# An antibody interface on a thioredoxin family protein

The starting design is an antibody Fv set against a thioredoxin family protein from Gammaproteobacteria.

Target: MLKIESAQALSDARNGASLILFGGEQCGVCHALKPKLQDMLSTEFPLVSGYYIDCHGRAAGTCAQERVFSLPVVQIWLEGKLFAEFSRVFSLGQVQAAIAHPYRLLFE

Starting design: VH: QVQLQESGPGLVKPSETLSLTCTVSGYSIRRKDLWGWIRQPPGKGLEWIGSIFASRFTSYNPSLKTRVTISVDTSKNQFSLKLSSVTAADTAVYYCARLVVPGPRSRPPSDDASDIWGQGTMVTVSS VL: QSALTQPPSASGSPGQSVTISCTGTSSDDLGYGYVSWYQQHPGKAPKLMIYEDSKRPSGVPDRFSGSKSGNTASLTVSGLQAEDEADYYCSSFGNHFRVVFGGGTKLTVL

The two are predicted to dock like this:
Amino acid sequence: MLKIESAQALSDARNGASLILFGGEQCGVCHALKPKLQDMLSTEFPLVSGYYIDCHGRAAGTCAQERVFSLPVVQIWLEGKLFAEFSRVFSLGQVQAAIAHPYRLLFE
Amino acid sequence: QVQLQESGPGLVKPSETLSLTCTVSGYSIRRKDLWGWIRQPPGKGLEWIGSIFASRFTSYNPSLKTRVTISVDTSKNQFSLKLSSVTAADTAVYYCARLVVPGPRSRPPSDDASDIWGQGTMVTVSS
Amino acid sequence: QSALTQPPSASGSPGQSVTISCTGTSSDDLGYGYVSWYQQHPGKAPKLMIYEDSKRPSGVPDRFSGSKSGNTASLTVSGLQAEDEADYYCSSFGNHFRVVFGGGTKLTVL
Repeated sequence: MLKIESAQALSDARNGASLILFGGEQCGVCHALKPKLQDMLSTEFPLVSGYYIDCHGRAAGTCAQERVFSLPVVQIWLEGKLFAEFSRVFSLGQVQAAIAHPYRLLFE
Repeated sequence: QVQLQESGPGLVKPSETLSLTCTVSGYSIRRKDLWGWIRQPPGKGLEWIGSIFASRFTSYNPSLKTRVTISVDTSKNQFSLKLSSVTAADTAVYYCARLVVPGPRSRPPSDDASDIWGQGTMVTVSS
Repeated sequence: QSALTQPPSASGSPGQSVTISCTGTSSDDLGYGYVSWYQQHPGKAPKLMIYEDSKRPSGVPDRFSGSKSGNTASLTVSGLQAEDEADYYCSSFGNHFRVVFGGGTKLTVL
């Protein structure tokens, strides 16, 4: 996953087909989730770009501006629009299911 | 048989805009197709300029992004390149191509898993 | 954009095998990208030989094989023939549909 460190980088990521993980260095669930999301994108959705933003690091201000106050958060962006959002408690299967149909419509 | 043909001026003055069109024949442009522009300066390697899906998702080489626009016109079965503010460093052979798109590993490979390239057109940037 | 490193040249005798390497930089992780290999004869457009690390397009002989391990990809040409003399480029297809080419390797058949 490509690391987002600024508000501009976040804005740029949202103009494509992307999955954005809001996490933090002190979030154990985020560390466990990140490699699983990367593997899912590589295996099932090669055209969805994966991004990671560290809300406990340099991007803390950006996360606050986006009103991300609890972690993890996963957002799916398609064509500049927020298509789906998952926060705190969700499964990898729920994220996969949300991407599968729109991915087929856009790229297959 | 599918063919791609680059067209446009072979000579462009510095600071002006390089403009090329790729005409696709024998095949109708589809939403899932990835169309790219790649260039090769004389005696040098390949450089990807950018790509577009016919669904209008674009990606550009970061080193060129501020100067590049790629567009598709499905009604004319064409896609195009505009490169602004050119210098001598932009002198190259320019290729258009349909690029192979990676598929999910959980599904069978696509039947059209081969690329298609134009023959290339030389563009010289000179006074 | 990341650079991909290839040796500038490679050579082999007819019937032998040659392997060309392609290595990503620390800022370019080939492990999560999709590697392709292109063959280019002088004056001609590139031709895809390998895609998705190790797959061959229809019509490419099976003596061309690709592999990837960690941040290094390899193209192996076995049963070397005179017609294999060409330039070979690796490329990566990464996040945001970005494509990066290696610097190229001139393969000489001795």

Numbering is sequential along each chain. Every structure and binding effect here is computed, not measured.

Heavy Phe53 and Val101 and light Phe93 and Phe97 surround target Leu47. Heavy CDR3 runs along target Thr43 to Pro46, while heavy Phe57 lies against the target's C-terminal Leu106 and Phe107.

## Heavy CDR3 and the light-chain edge

Design 1 combines heavy Val101Pro, Pro104Ala and Arg105His with light Tyr32Arg. The original residues touch target Leu47, Glu44, Thr43 and Gln38, respectively. I read the prediction as a loss for binding. His105 makes no stable contact and the other three only graze the target, so the cost is probably shared.

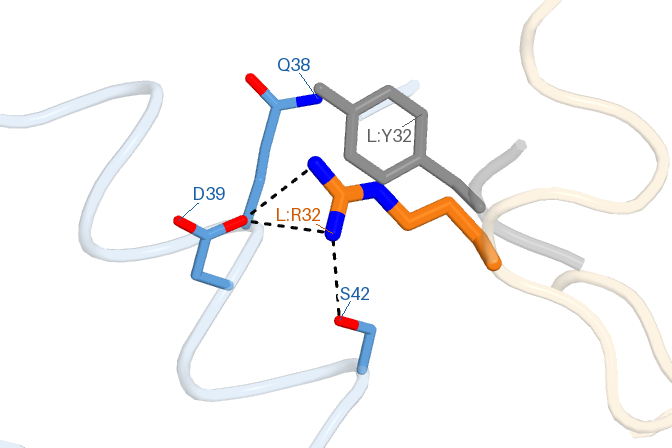
Light Tyr32Arg near target Gln38, Asp39 and Ser42, with the old side chain gray, the new one orange and target residues blue. Each close-up shows one of several predicted models, with close polar atoms joined by dashes; the text goes by what most predictions agree on, which may be fewer bonds.

Design 2 makes light His96Asn, where histidine's backbone hydrogen-bonds to target Ser49. The predicted effect is to boost binding, and this becomes the current lead. Asparagine keeps that bond and adds one to target Tyr51. A compact polar side chain may fit better beside these strands.

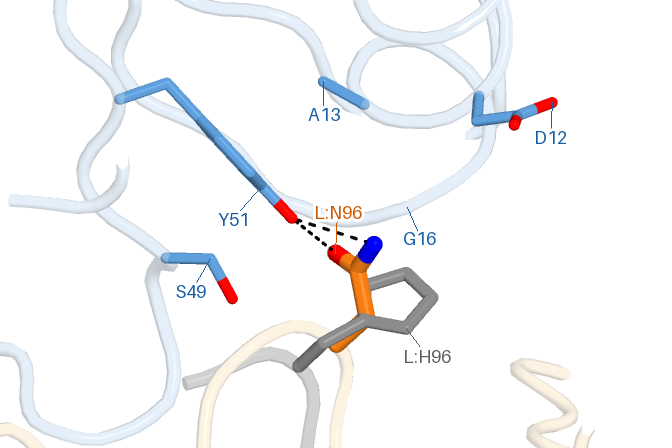
Light His96Asn beside target Ser49 and Tyr51.

Design 3 carries heavy Arg31Ser, Phe57Leu, Pro102Arg and Arg105Ser. Both arginines hydrogen-bond to target backbone, at Leu105 and Thr43; Phe57 contacts target Gly16, Ala17, Glu79 and Phe107, and Pro102 covers target Pro46 and Leu47. The model says the interface weakens greatly. No reliable binding arrangement emerges, perhaps because several supports change together.

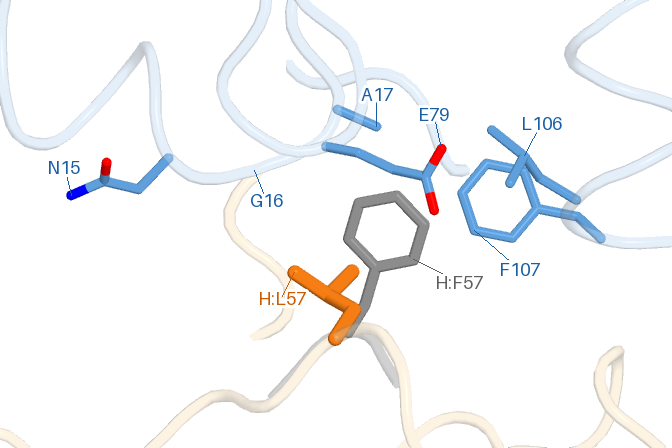
Heavy Phe57Leu overlaid on the earlier pose, near target Ala17, Glu79 and Phe107.

## Light CDR3 and the CDR1 loops

Design 4 pairs heavy Gly103Gln with light Asn95Tyr. Gly103 brushes target Pro46, and Asn95 rests on target Ser49 and Tyr51. Under these mutations, predicted binding is better, giving a new lead. Gln103 still only brushes Pro46, but Tyr95 contacts target Leu2 and Ser49 and hydrogen-bonds to Leu2's backbone. Its longer reach may help, though neither mutation is tested alone.

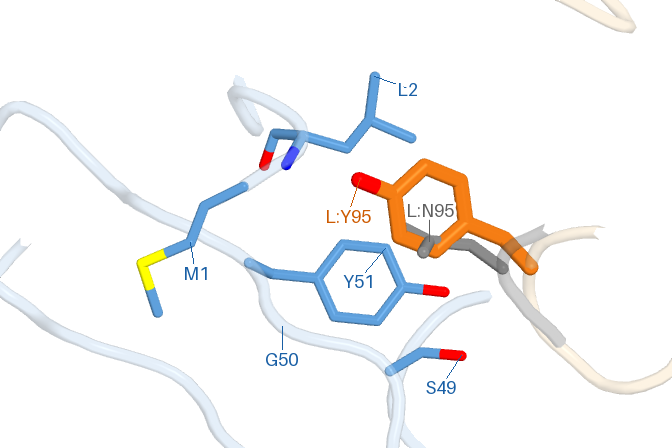
Light Asn95Tyr near target Leu2, Ser49 and Tyr51.

Design 5 introduces heavy Arg30Ser and Asp33Tyr with light Gly31Asp and Tyr95Ala. Only Tyr95 has steady target contacts, those just described. This binder is expected to stick better than the current lead, and replaces it. Ala95 makes only glancing contact and the other three make no lasting ones, yet heavy Lys32 gains hydrogen bonds to the backbone of target Leu105 and Glu108. The benefit may be indirect, and tyrosine at light 95 is evidently dispensable.

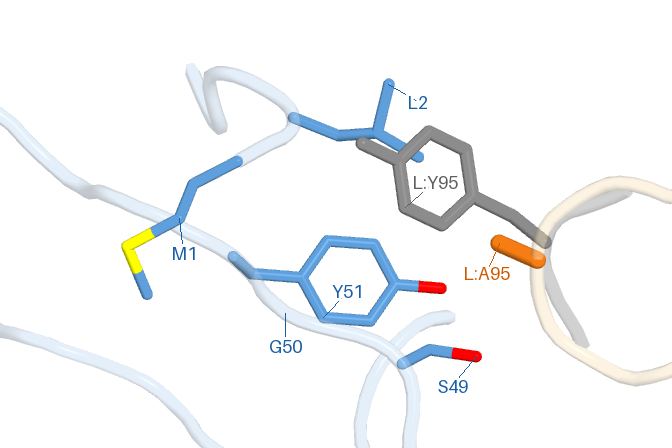
Light Tyr95Ala near target Leu2, Ser49 and Tyr51.

## The target's C-terminus and the Thr43–Leu47 stretch

Design 6 makes heavy Lys32Met, Phe57Leu, Pro102Ile and Arg105Gln. Lys32 and Phe57 hold the target's C-terminal end, Pro102 covers target Pro46 and Leu47, and Arg105 meets target Thr43. I see a large predicted loss for binding. The model cannot place the binder reliably. Methionine lacks lysine's hydrogen-bonding amino group, but that is just one possible cause.

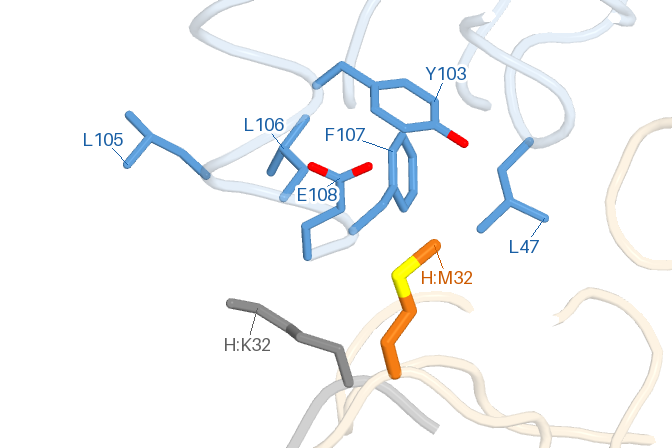
Heavy Lys32Met overlaid on the earlier pose, near target Leu105 to Glu108.

Design 7 makes heavy Ser106Arg and Pro109Arg. Ser106 skims target Thr43, and Pro109 has no regular partner. These mutations sharply reduce predicted binding. Neither arginine settles on the target, while heavy Arg105 loses its backbone bond to Thr43 and heavy Pro102 leaves target Leu47. The old residues probably help shape the loop.

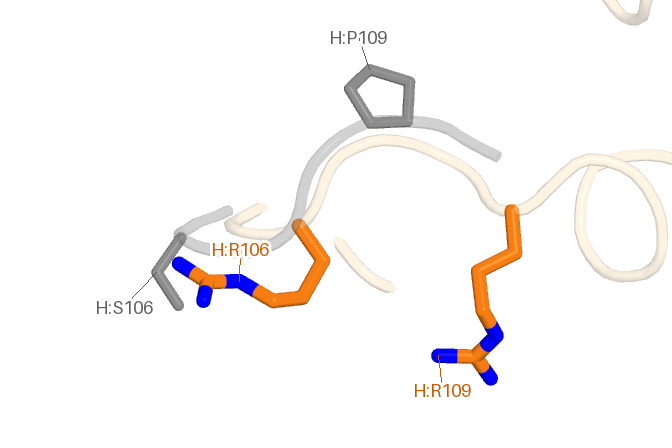
Heavy Ser106Arg and Pro109Arg, with the old binder overlaid on the new pose and no target residue close enough to draw.

Design 8 combines heavy Phe57Met and Pro102Phe with light Tyr32Met and Phe93Glu. Phe57 contacts target Glu79, Leu106 and Phe107, and both Pro102 and Phe93 touch target Leu47. Tyr32 now lies on target Met1 and Leu2, hydrogen-bonding to the backbone of target Gly50. The model reports a much weaker interface, with no trustworthy pose. Removing three aromatic rings and putting a charge beside Leu47 could both contribute.

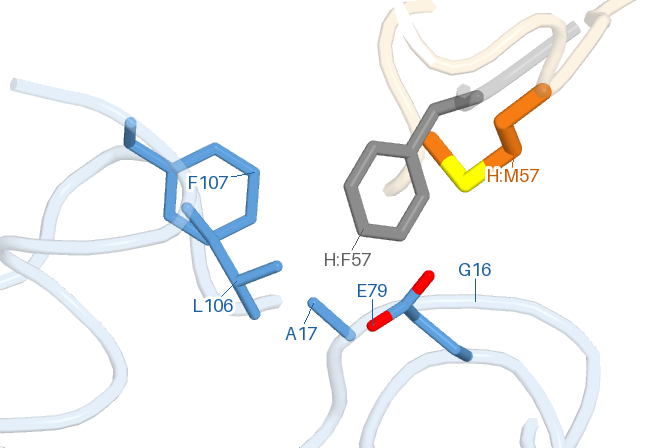
Heavy Phe57Met overlaid on the earlier pose, near target Glu79, Leu106 and Phe107.

Design 9 makes only heavy Arg105Asn. Arginine lies against target Thr43, and their backbones share a hydrogen bond. Under this mutation, computed binding is far worse. Asparagine still bonds to Thr43's backbone, but the backbone-to-backbone pairing goes, and heavy Pro102 and Pro104 lose contacts with target Pro46, Leu47 and Glu44. Arginine seems to keep the whole loop seated.

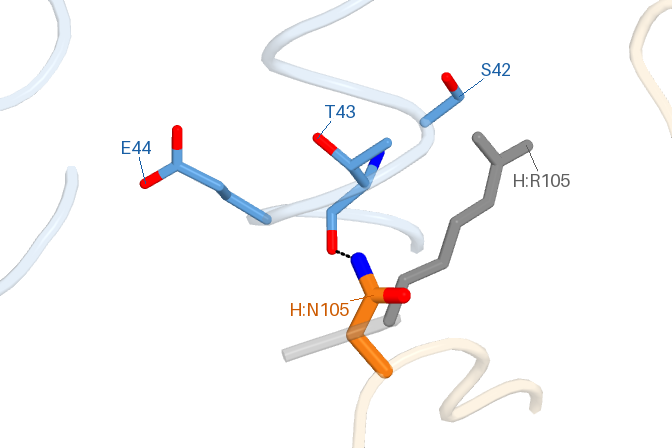
Heavy Arg105Asn beside target Ser42, Thr43 and Glu44.

## Heavy CDR2 and the light-chain contacts

Design 10 pairs heavy Phe57Trp, at target Glu79, Leu106 and Phe107, with light Tyr32Phe, at target Met1, Leu2 and Gly50. This binder is predicted to stick less well than the current lead. Tryptophan reaches the same partners, while Phe32 adds target Gln38 but loses the Gly50 bond. The missing hydroxyl is a plausible cause, although tryptophan's bulk may also matter.

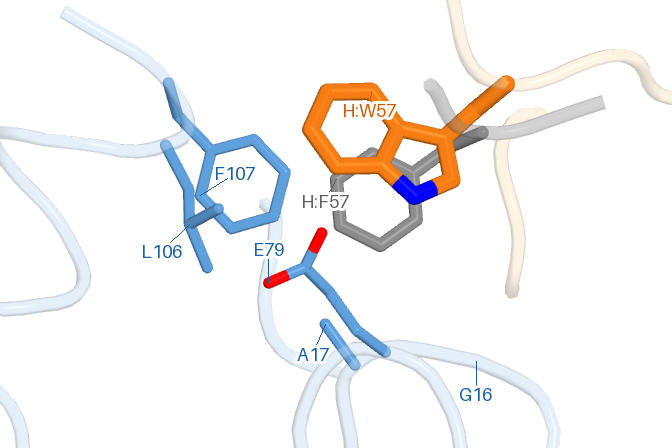
Heavy Phe57Trp near target Glu79, Leu106 and Phe107.

Design 11 makes light Asn96Phe, at the backbone bond to target Ser49. I read this as a large predicted loss. The ring lies against target Asp12, Ala13 and Gly16, the Ser49 bond disappears, and heavy Phe53 and Val101 leave target Leu47. Accommodating a bulky side chain probably displaces the binder.

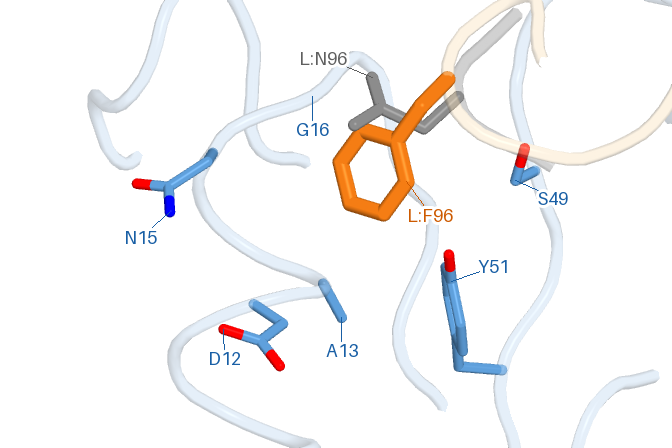
Light Asn96Phe near target Asp12, Ala13, Gly16 and Ser49.

Design 12 combines heavy Phe53Leu with light Tyr32Phe. Phe53 bridges target Leu47 and Phe107, and Tyr32 bonds to target Gly50. The modelled effect is to reduce binding. Leucine touches only Phe107, the Gly50 bond again disappears, and heavy Lys32 loses its hydrogen bonds. Both the shorter reach and the absent hydroxyl may count.

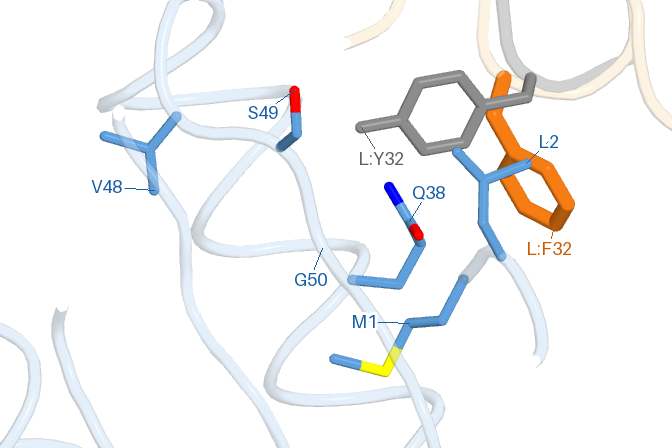
Light Tyr32Phe near target Met1, Leu2 and Gly50.

Design 13 makes light Tyr34Arg, where tyrosine rests on target Pro46. The model says interface strength is about unchanged, so the current lead stays. Arginine hydrogen-bonds to the backbone of target Ser42, perhaps offsetting the lost packing.

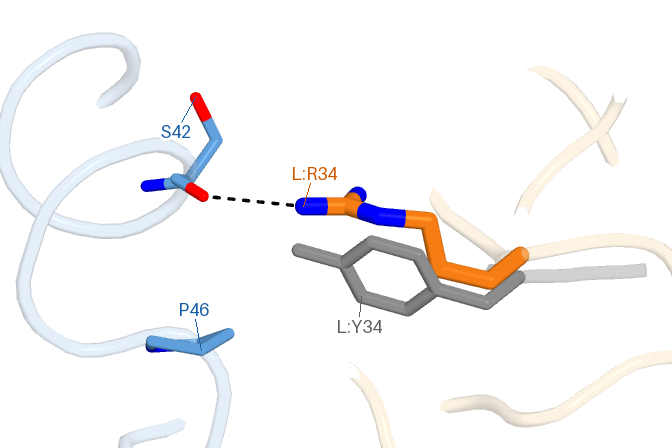
Light Tyr34Arg near target Ser42 and Pro46.

## CDR1 and CDR3 together

Design 14 pairs heavy Lys32Tyr with light Phe97Pro. Lys32 engages target Leu105 to Glu108, and Phe97 spans target Leu47 and Phe107. Under these mutations, expected binding is much worse, and no dependable pose is found. Losing either the lysine's bonds or the ring's hydrophobic cover could be responsible.

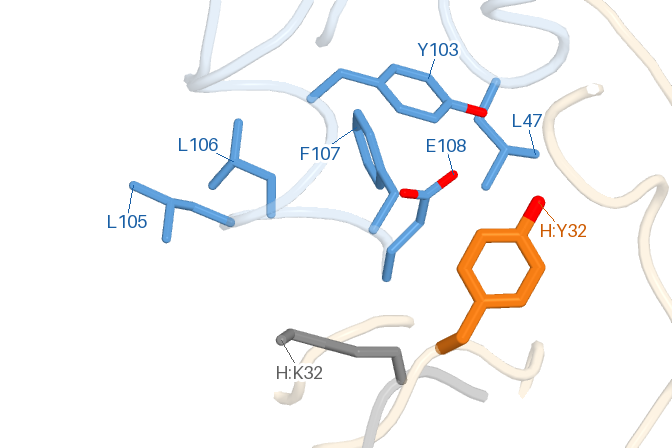
Heavy Lys32Tyr overlaid on the earlier pose, near target Leu105 to Glu108.

Design 15 makes light Asp29Phe, Leu30Ile, Asp31Lys and Asn96His. Only Asn96 has a steady partner, target Ser49. This binder is predicted to stick far less well than the current lead. His96 keeps that bond and engages target Tyr51, but light Tyr32 leaves target Met1, Leu2 and Gly50. Light CDR1 may be reshaped, and the return to histidine may add to the cost.

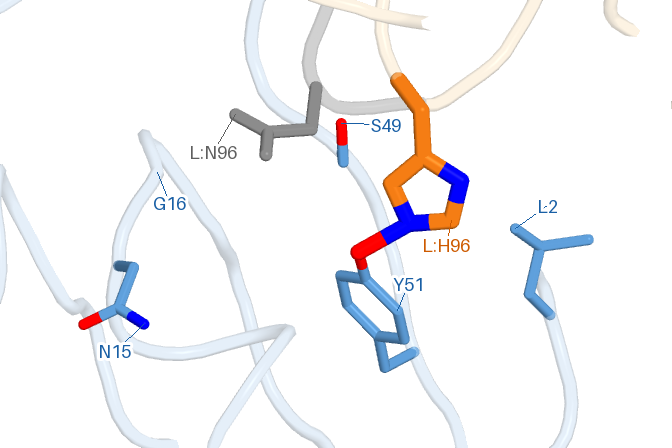
Light Asn96His beside target Ser49 and Tyr51.

## The whole interface

Design 5 is the best overall, with a confidently modelled interface and far better predicted binding than the start. It carries heavy Arg30Ser, Asp33Tyr and Gly103Gln, and light Gly31Asp, Asn95Ala and His96Asn.

Final design: VH: QVQLQESGPGLVKPSETLSLTCTVSGYSISRKYLWGWIRQPPGKGLEWIGSIFASRFTSYNPSLKTRVTISVDTSKNQFSLKLSSVTAADTAVYYCARLVVPQPRSRPPSDDASDIWGQGTMVTVSS VL: QSALTQPPSASGSPGQSVTISCTGTSSDDLDYGYVSWYQQHPGKAPKLMIYEDSKRPSGVPDRFSGSKSGNTASLTVSGLQAEDEADYYCSSFGANFRVVFGGGTKLTVL

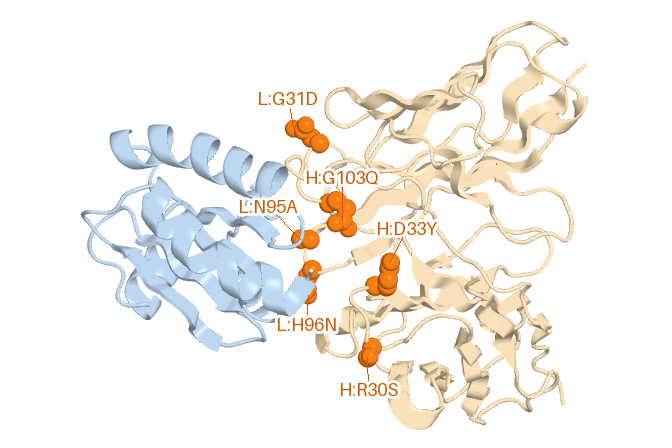
The final complex, with the target pale blue, the binder pale orange and side chains that differ from the start as orange spheres.

The predictions favor hydrophobic cover over target Pro46, Leu47 and Phe107, supplied by heavy Phe53, Phe57, Val101 and Pro102 and light Phe93 and Phe97. Around this patch they favor hydrogen bonds to target backbone: heavy Lys32 to Leu105 and Glu108, light Tyr32 to Gly50, light Asn96 to Ser49, and heavy Arg105 to Thr43. Heavy Arg56 and Arg107 add salt bridges to target Glu79 and Glu108, though neither is tested by mutation.

The clearest preferences, from single mutations, are a small polar residue at light 96 and arginine over asparagine at heavy 105. Light 34 accepts tyrosine or arginine. Combined mutations suggest avoiding loss of the central rings, heavy Lys32 or light Tyr32's hydroxyl, as well as changes that unseat heavy CDR3, even at positions that hardly touch the target.